Tuning a minibinder against an SHSP domain-containing protein

The target is a bacterial SHSP domain-containing protein: MNQFRKKHPSDRVPGGLARIMVLRGVGSMFHAGNWFPAADIYETESAIIVHMDISGIKPHSLAVMVEESRVTVSGERGYAPQGTMLCIHQLEIERGYFERSISLPKAVDVSRAVSESSNGFLQITLPLRLDPGIFTIIVR

The starting minibinder is: NLTIKEAEKLLSTRKVRIIFLDPKEPEDIPKVLRRMMRILKKRGLYKEYEKMKKFFEEFKKEN

Co-folded model of the target and the binder:
Amino acid sequence: MNQFRKKHPSDRVPGGLARIMVLRGVGSMFHAGNWFPAADIYETESAIIVHMDISGIKPHSLAVMVEESRVTVSGERGYAPQGTMLCIHQLEIERGYFERSISLPKAVDVSRAVSESSNGFLQITLPLRLDPGIFTIIVR
Amino acid sequence: NLTIKEAEKLLSTRKVRIIFLDPKEPEDIPKVLRRMMRILKKRGLYKEYEKMKKFFEEFKKEN
């Protein structure tokens, strides 16, 4: 699945061998590049939801910025190997700084945007901008 | 001595909402602010950039 999704020439250079030859350093090769966490983006009746996999990222290190038709998330997934690495057999977990800018299909109410994290996921709730004259429901 | 919610309100505008997630570690705040300033500038949001830059400079003086 990752290989299908990640073979963009500019995002993830295909063939780890070619990256290794260029950088000479094994650790930096597998941590570098244009990466960002996977995210689901879907619309409910009242909001656009962004649900992003931020496992291994400290939530307080994240920057979330909401605009009317765009949300931007940036942060860093650190790298802390257990002890000294003598031989690397496989490195697949994407790490390092990332910045993901997501264009939204509908305008959202910026002032009501909220986000929270739980269980290694970030959820950003982006309420759709309401037209005050069309679907006002008065309760009490 | 601003709370995080007060900082979010101060730094946000009608066009741009800034959200800080669970800021328990004070040493991460400067890194987050610098990253946000870079993004604001890249997006051409110069009013918001200048607000955040001013906030960042005051934050550094007190920390």

All structures and binding changes here are computer predictions, not measurements.

Here's my read on the first candidate, V16I with V32P: probably a loss in affinity. Ile16, in a binder loop, touches target Met65 just as valine did. Val32, in the binder's second helix, rests against target Ser61 and Ala63, whereas proline only grazes that stretch. Proline lacks the amide hydrogen a helix needs, making it the likelier culprit, though the substitutions come together.

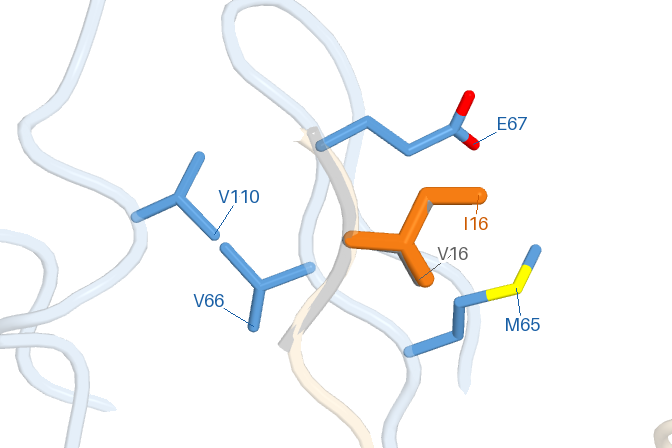
V16I near target Met65 and Val66, with the old side chain in gray, the new one in orange and target residues in blue. Each close-up shows one of several predicted models, with close polar atoms joined by dashes; a bond that most other predictions lack is treated as absent in the text.

Let's talk about I19T with R43W. The pair is predicted to hurt binding badly. Ile19, on the binder's strand, forms a backbone hydrogen bond with target Val64 and nestles against Val64, Val114 and Ser115. Binder Arg43 makes a helix-to-strand salt bridge with target Glu67. Threonine brings polarity to a greasy site and tryptophan removes the charge, but the candidate has no reliable placement, so neither can be singled out.

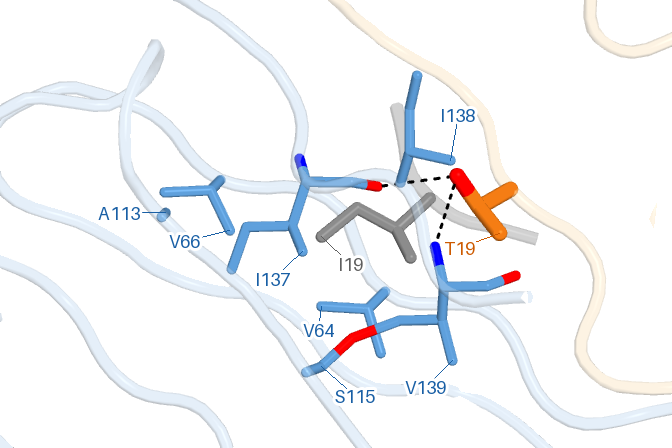
I19T near target Val64, Val66, Ala113 and Ser115.

The next candidate carries K15D, I19M and L21G, and is predicted to fall far short of the running best. Binder Lys15 only brushes the target, but Ile19 and the loop residue Leu21 are well engaged, the latter with target Pro59, Leu62 and Leu122. Glycine removes that side chain, and methionine replaces a branched neighbor with a flexible one. The model cannot settle on a binding position, plausibly because both anchors are disturbed.

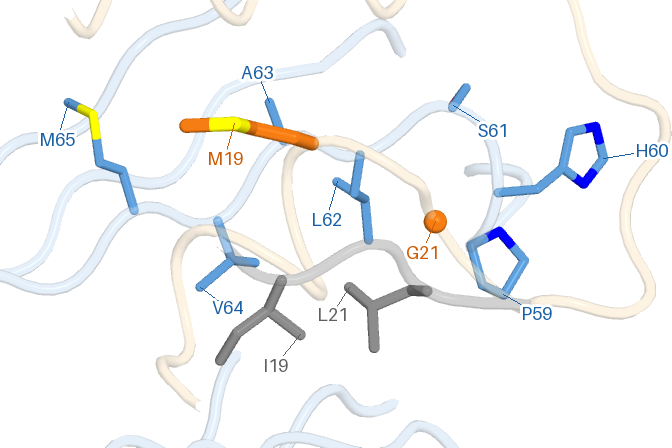
I19M and L21G, laid onto the earlier design's pose, beside target Pro59 through Met65.

My read on I19V with D28A is a probable loss in affinity. Val19 keeps the backbone bond to target Val64 but loses isoleucine's packing. In the second helix, Ala28 still touches target His60 but cannot hydrogen-bond to it as aspartate did. Either trimmed side chain could account for the loss.

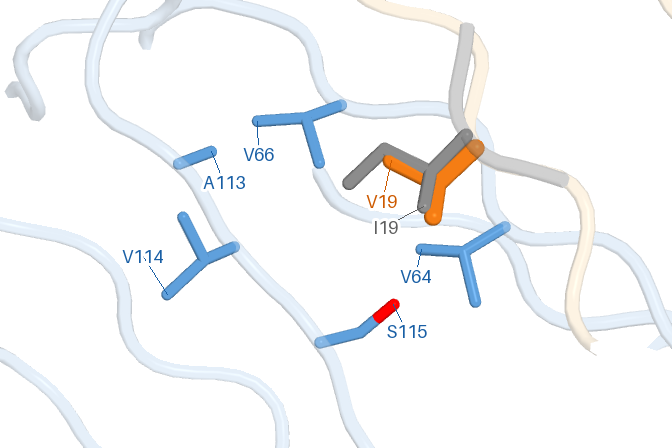
I19V near target Val64, Val114 and Ser115.

Now for R17A with V32A, which should weaken binding severely, according to the model. Binder Arg17 pairs its backbone with target Val66, while its long side chain lies along Val110, Ser111 and Ala113 and hydrogen-bonds to the Ala113 backbone. Alanine has no such reach, and at position 32 it offers less surface to target Ala63. No dependable complex emerges to show which matters more.

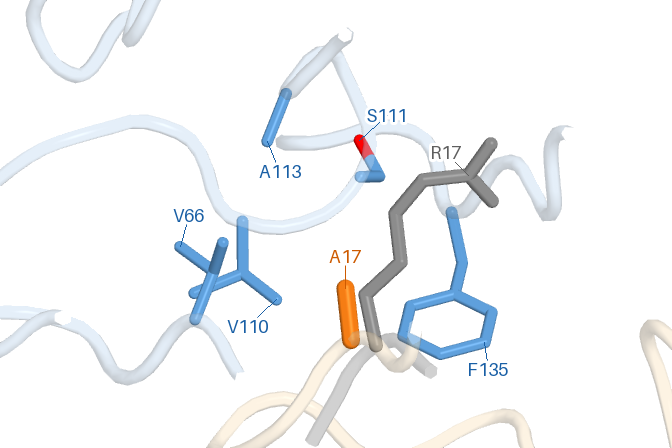
R17A near target Val66, Val110, Ser111 and Ala113.

With R35F and K42Y, both in the second helix, the binder is expected to underperform the running best. Arg35 hydrogen-bonds to the backbone of target Ser61, whereas phenylalanine simply leans on Gly75 and Tyr97. Tyr42 gives up lysine's salt bridge with target Glu99 and finds no lasting partner. The aromatic rings apparently fail to repay the lost polar interactions.

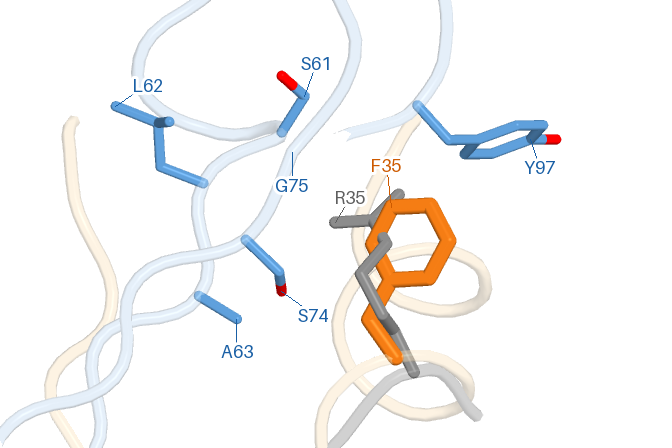
R35F near target Ser61, Gly75 and Tyr97.

Here's my read on R35D alone: probably no real difference. Aspartate drops the bond to target Ser61 and touches Tyr97, while binder Arg38 gains a hydrogen bond to that tyrosine. Binder Asp28 loses its bond to His60, so gains and losses may cancel. Arg35 looks dispensable, which shifts suspicion in the previous candidate toward K42Y or the phenylalanine itself. The starting design remains the running best.

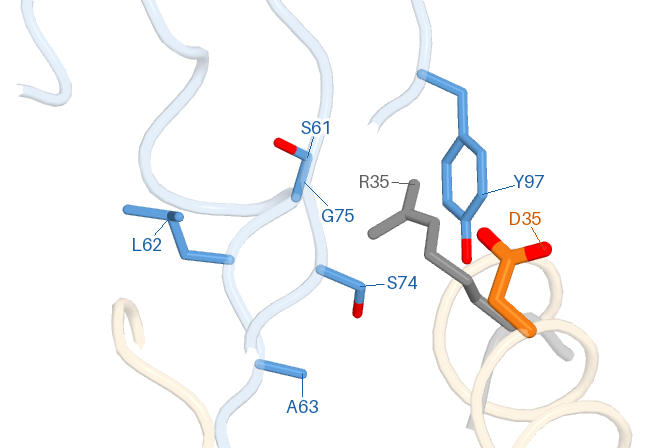
R35D near target Ser61, Ser74 and Tyr97.

Consider L21R, P23K and D28E. Together they are predicted to hurt binding. Arg21 reaches target Ser117 with a hydrogen bond, but gives up leucine's contacts with Pro59 and Leu122 and its backbone bond to His60. Position 23 only skims His60 either way, and Glu28 touches it without aspartate's hydrogen bond. A charge in the hydrophobic site around binder position 21 is a plausible cause.

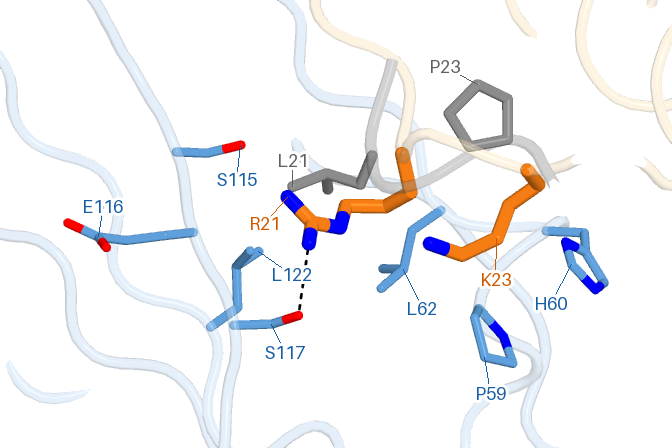
L21R and P23K near target Pro59, His60, Leu62, Ser117 and Leu122.

This candidate carries I18F and R35D, and is predicted to outperform the running best. Asp35 again trades target Ser61 for Tyr97, and binder Arg38 again bonds to that tyrosine. On the strand, Phe18 meets target Met65 as isoleucine did. Since R35D alone made little difference, the gain points to phenylalanine, perhaps because aromatic rings sit well against methionine's sulfur. Both substitutions are carried forward.

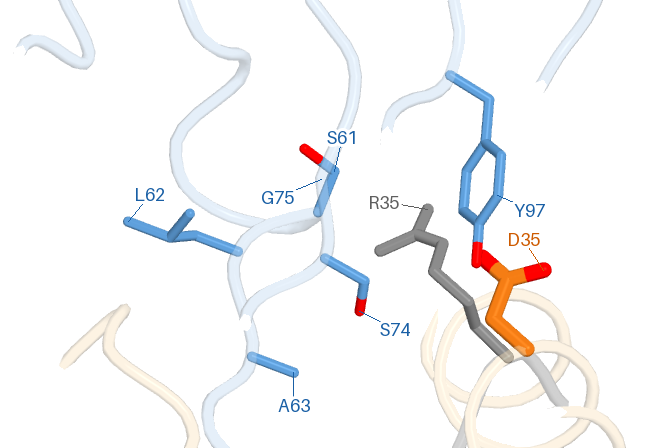
R35D near target Ser61, Ser74 and Tyr97.

My read on V16I, L21I and M36F is a probable gain in affinity. Ile16 stays against target Met65. Ile21 keeps leucine's contacts with Leu62 and Leu122 and picks up Pro59, though a backbone bond to Leu62 goes. In the second helix, Met36 touched only Ala63, while phenylalanine spreads across Ala63, Val64 and Met65. Binder Asp35 also switches from Tyr97 to a hydrogen bond with Ser74. Fuller hydrophobic coverage is a reasonable explanation, with no single substitution isolated. All three join the running best.

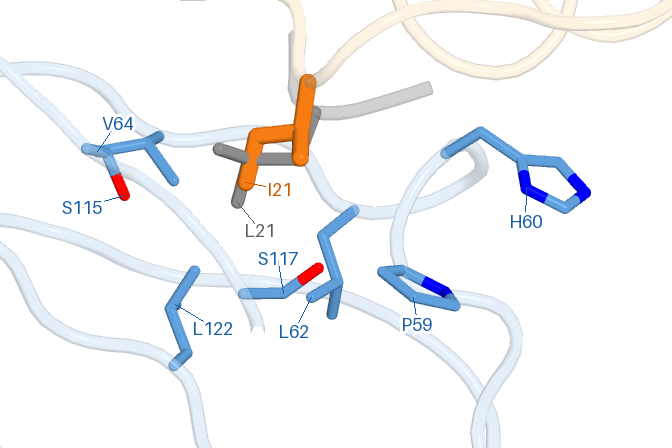
L21I near target Pro59, Leu62 and Leu122.

Let's talk about L2K, R17K and V32P, which sharply reduce predicted binding. Binder position 2 stays clear of the target. Lys17 preserves arginine's contacts and adds a bond to the backbone of target Ser111. Pro32 keeps Ala63 but loses Ser61, and binder Asp35 lets go of Ser74. Helix distortion by proline is again my suspicion.

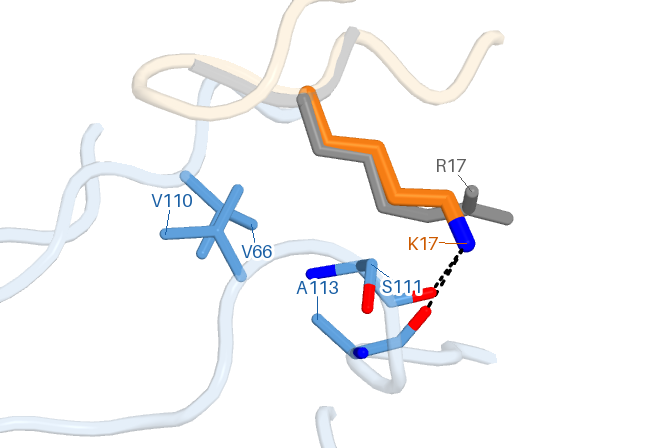
R17K near target Val66, Val110, Ser111 and Ala113.

Carrying just P30A, the binder is expected to beat the running best. Neither residue makes lasting contact with the target from this spot in the second helix. Yet binder Ile21 gains a backbone bond to target His60 and contacts with Val64 and Ser115. Alanine favors helices, so the effect may be indirect, letting the preceding loop sit better. P30A is kept.

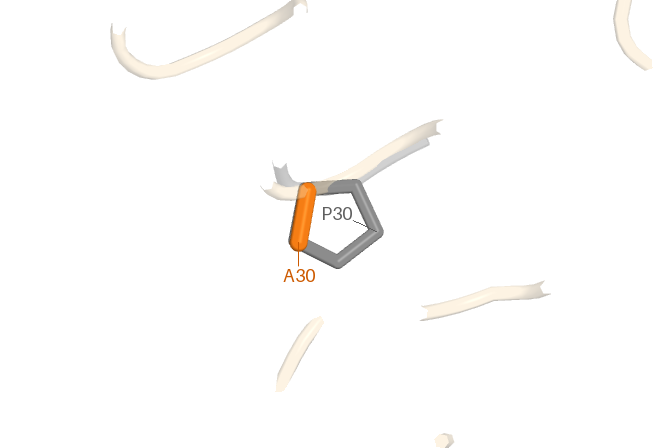
P30A, with no target residue close enough to be drawn.

Here's my read on R17K by itself: probably no real change in affinity. Lysine retains the backbone pairing with target Val66, the contact with Val110 and the bond to the Ala113 backbone. It adds a bond to the Ser111 backbone, while packing against Ala113 fades. Either long, positive side chain seems able to serve these carbonyls. The running best keeps arginine.

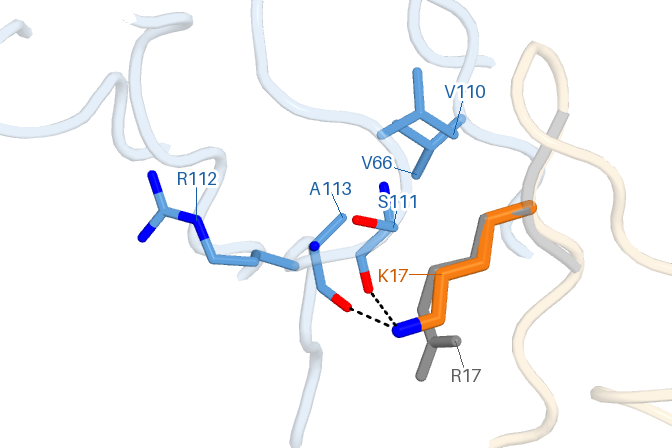
R17K near target Val110, Ser111 and Ala113.

Next come I16R, R17T and D28E, which are predicted to hurt binding. Arg16 keeps target Met65 and adds a salt bridge to Glu67, and Glu28 adds a hydrogen bond to His60. The shorter Thr17, however, bonds to the Val110 backbone and no longer reaches Ala113. Binder Ile21 loses its backbone bond to His60, and Leu40 leaves Met65. The new polar contacts apparently do not cover these losses.

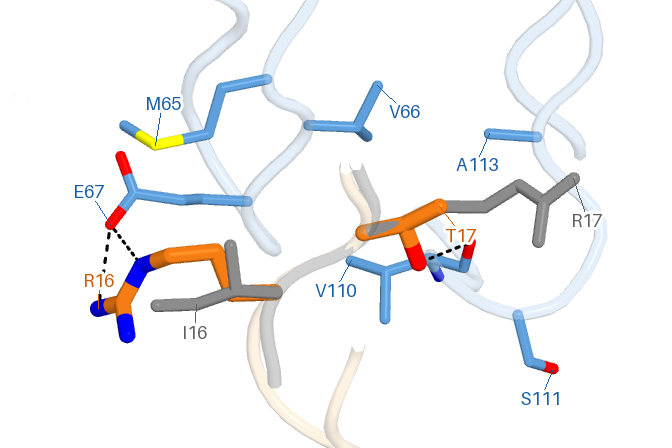
R17T and I16R near target Met65, Glu67, Val110 and Ala113.

A candidate carrying K54A matches the running best in predicted binding. Position 54 sits in the binder's third helix, where neither lysine nor alanine engages the target, so little change makes sense. The substitution is not kept.

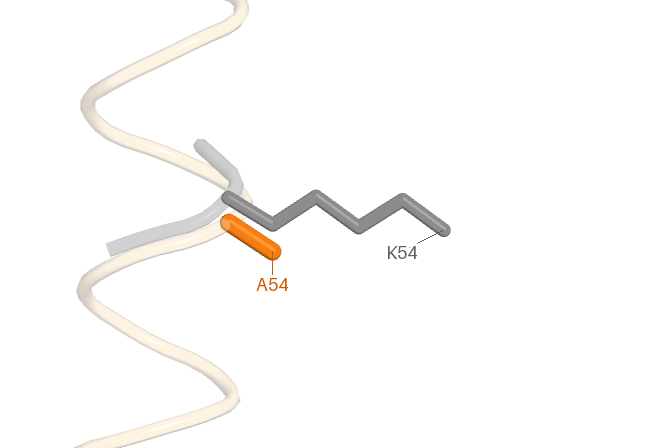
K54A, with no target residue near enough to appear.

My read on S12K with V32P is a probable large loss in affinity. Lys12, in a binder loop, reaches target Ser111, which serine did not. Pro32 again loses Ser61, while binder Ile19 slips from Val64 and Ala113, and Ile21 from Pro59. Every candidate with Pro32 has fared worse, which suggests the helix tolerates it poorly, although it never appears alone.

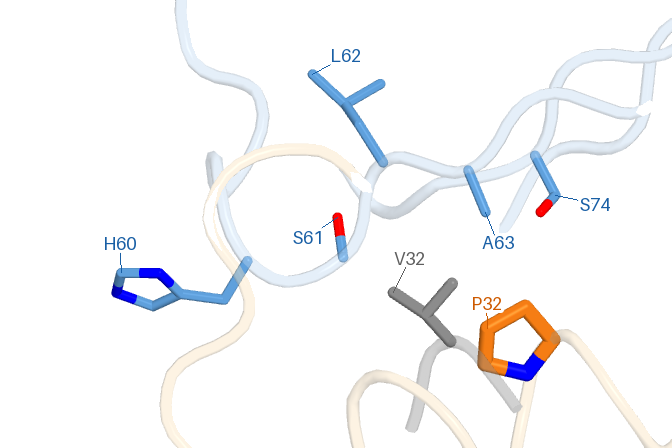
V32P near target Ser61 and Ala63.

Let's talk about I19V with R38Y. The model expects this pair to hurt binding. Val19 holds on to target Val64 but loses Ala113, Val114 and Ser115, echoing the earlier valine candidate. In the second helix, Tyr38 only brushes target Tyr97, where arginine made a hydrogen bond. Valine looks too small for its site, though either change could contribute.

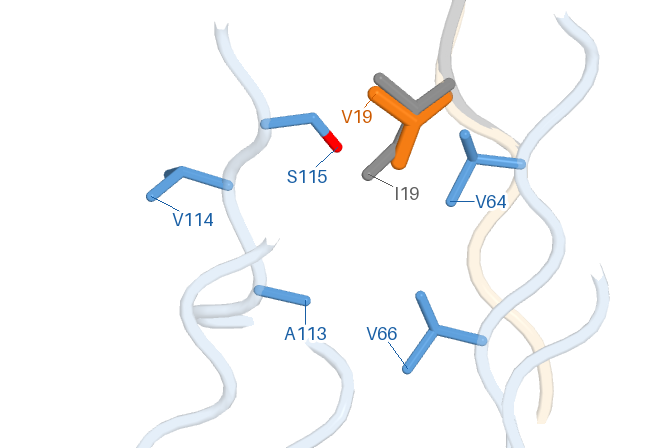
I19V near target Val64, Ala113, Val114 and Ser115.

With T13K and R17K, the binder is predicted to trail the running best. Lys17 behaves as it did alone, when it made little difference, so the loss points to T13K or the combination. The binder's loop residue Thr13 only grazes target Val110, and lysine makes no lasting contact. So small a change does not really explain the result.

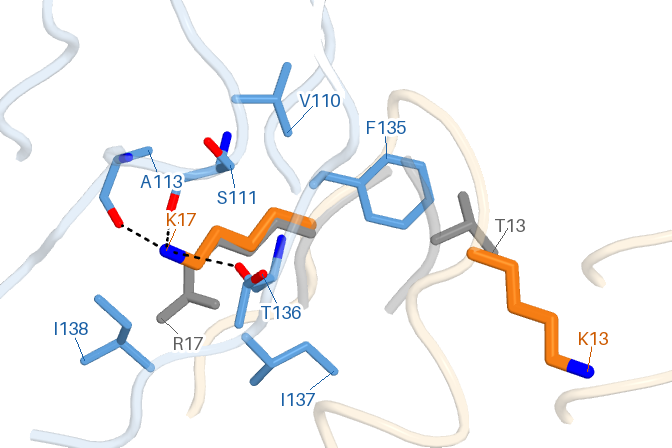
R17K and T13K near target Val110, Ser111 and Ala113.

Here's my read on D22G, D35N and K42R: probably a large loss in affinity. Binder position 22 skims target His60 either way, and Arg42 preserves the salt bridge with Glu99. Asn35 exchanges the bond to Ser74 for contact with Tyr97, but the earlier aspartate also sat there without harm. Binder Ile19 loses Val64 and Ala113, and Ile21 loses Pro59. Glycine may loosen the loop beside these anchors, but the cause is not isolated.

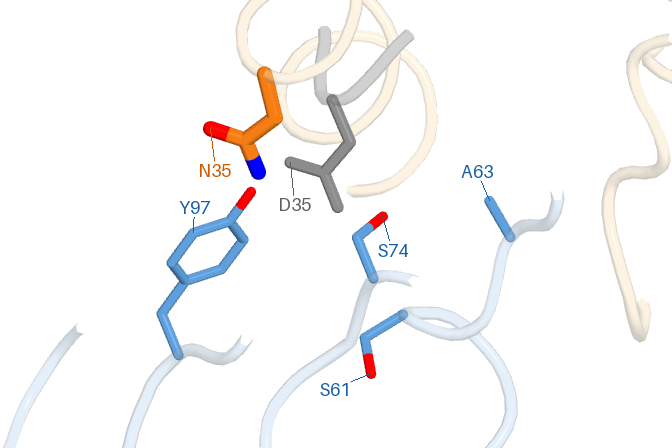
D35N near target Ser74 and Tyr97.

The best design overall is the candidate that introduced P30A. It carries V16I, I18F, L21I, P30A, R35D and M36F, has a confidently modelled interface, and is predicted to bind far better than the start.

Its sequence is: NLTIKEAEKLLSTRKIRFIFIDPKEPEDIAKVLRDFMRILKKRGLYKEYEKMKKFFEEFKKEN

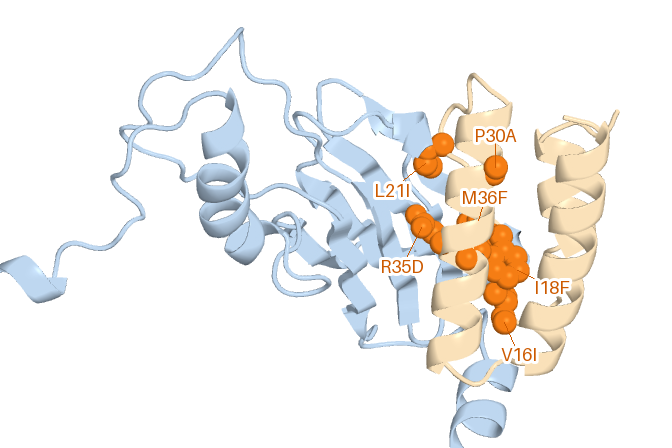
The final complex, with the target in pale blue, the binder in pale orange and side chains that differ from the start as orange spheres.

For this target, the predictions favor a binder strand that pairs through positions 17 and 19 with target Val66 and Val64. Position 17 suits arginine or lysine, long enough to reach the Ala113 backbone. Position 19 does best with isoleucine, and 21 with isoleucine or leucine against target Leu62 and Leu122. They also favor hydrophobic cover over target Ala63 and Met65, supplied by binder Ile16, Phe18, Val32, Phe36, Ile39 and Leu40.

Around that core, the favored design pairs binder Asp35, Arg38, Lys42 and Arg43 with target Ser74, Tyr97, Glu99 and Glu67, respectively, and prefers alanine to proline at position 30. The predictions argue against proline at 32, short side chains at 17, smaller or polar ones at 19, glycine or arginine at 21, and aromatic replacements for the positive residues at 38, 42 and 43. These warnings come from combined substitutions, so they are patterns rather than isolated effects.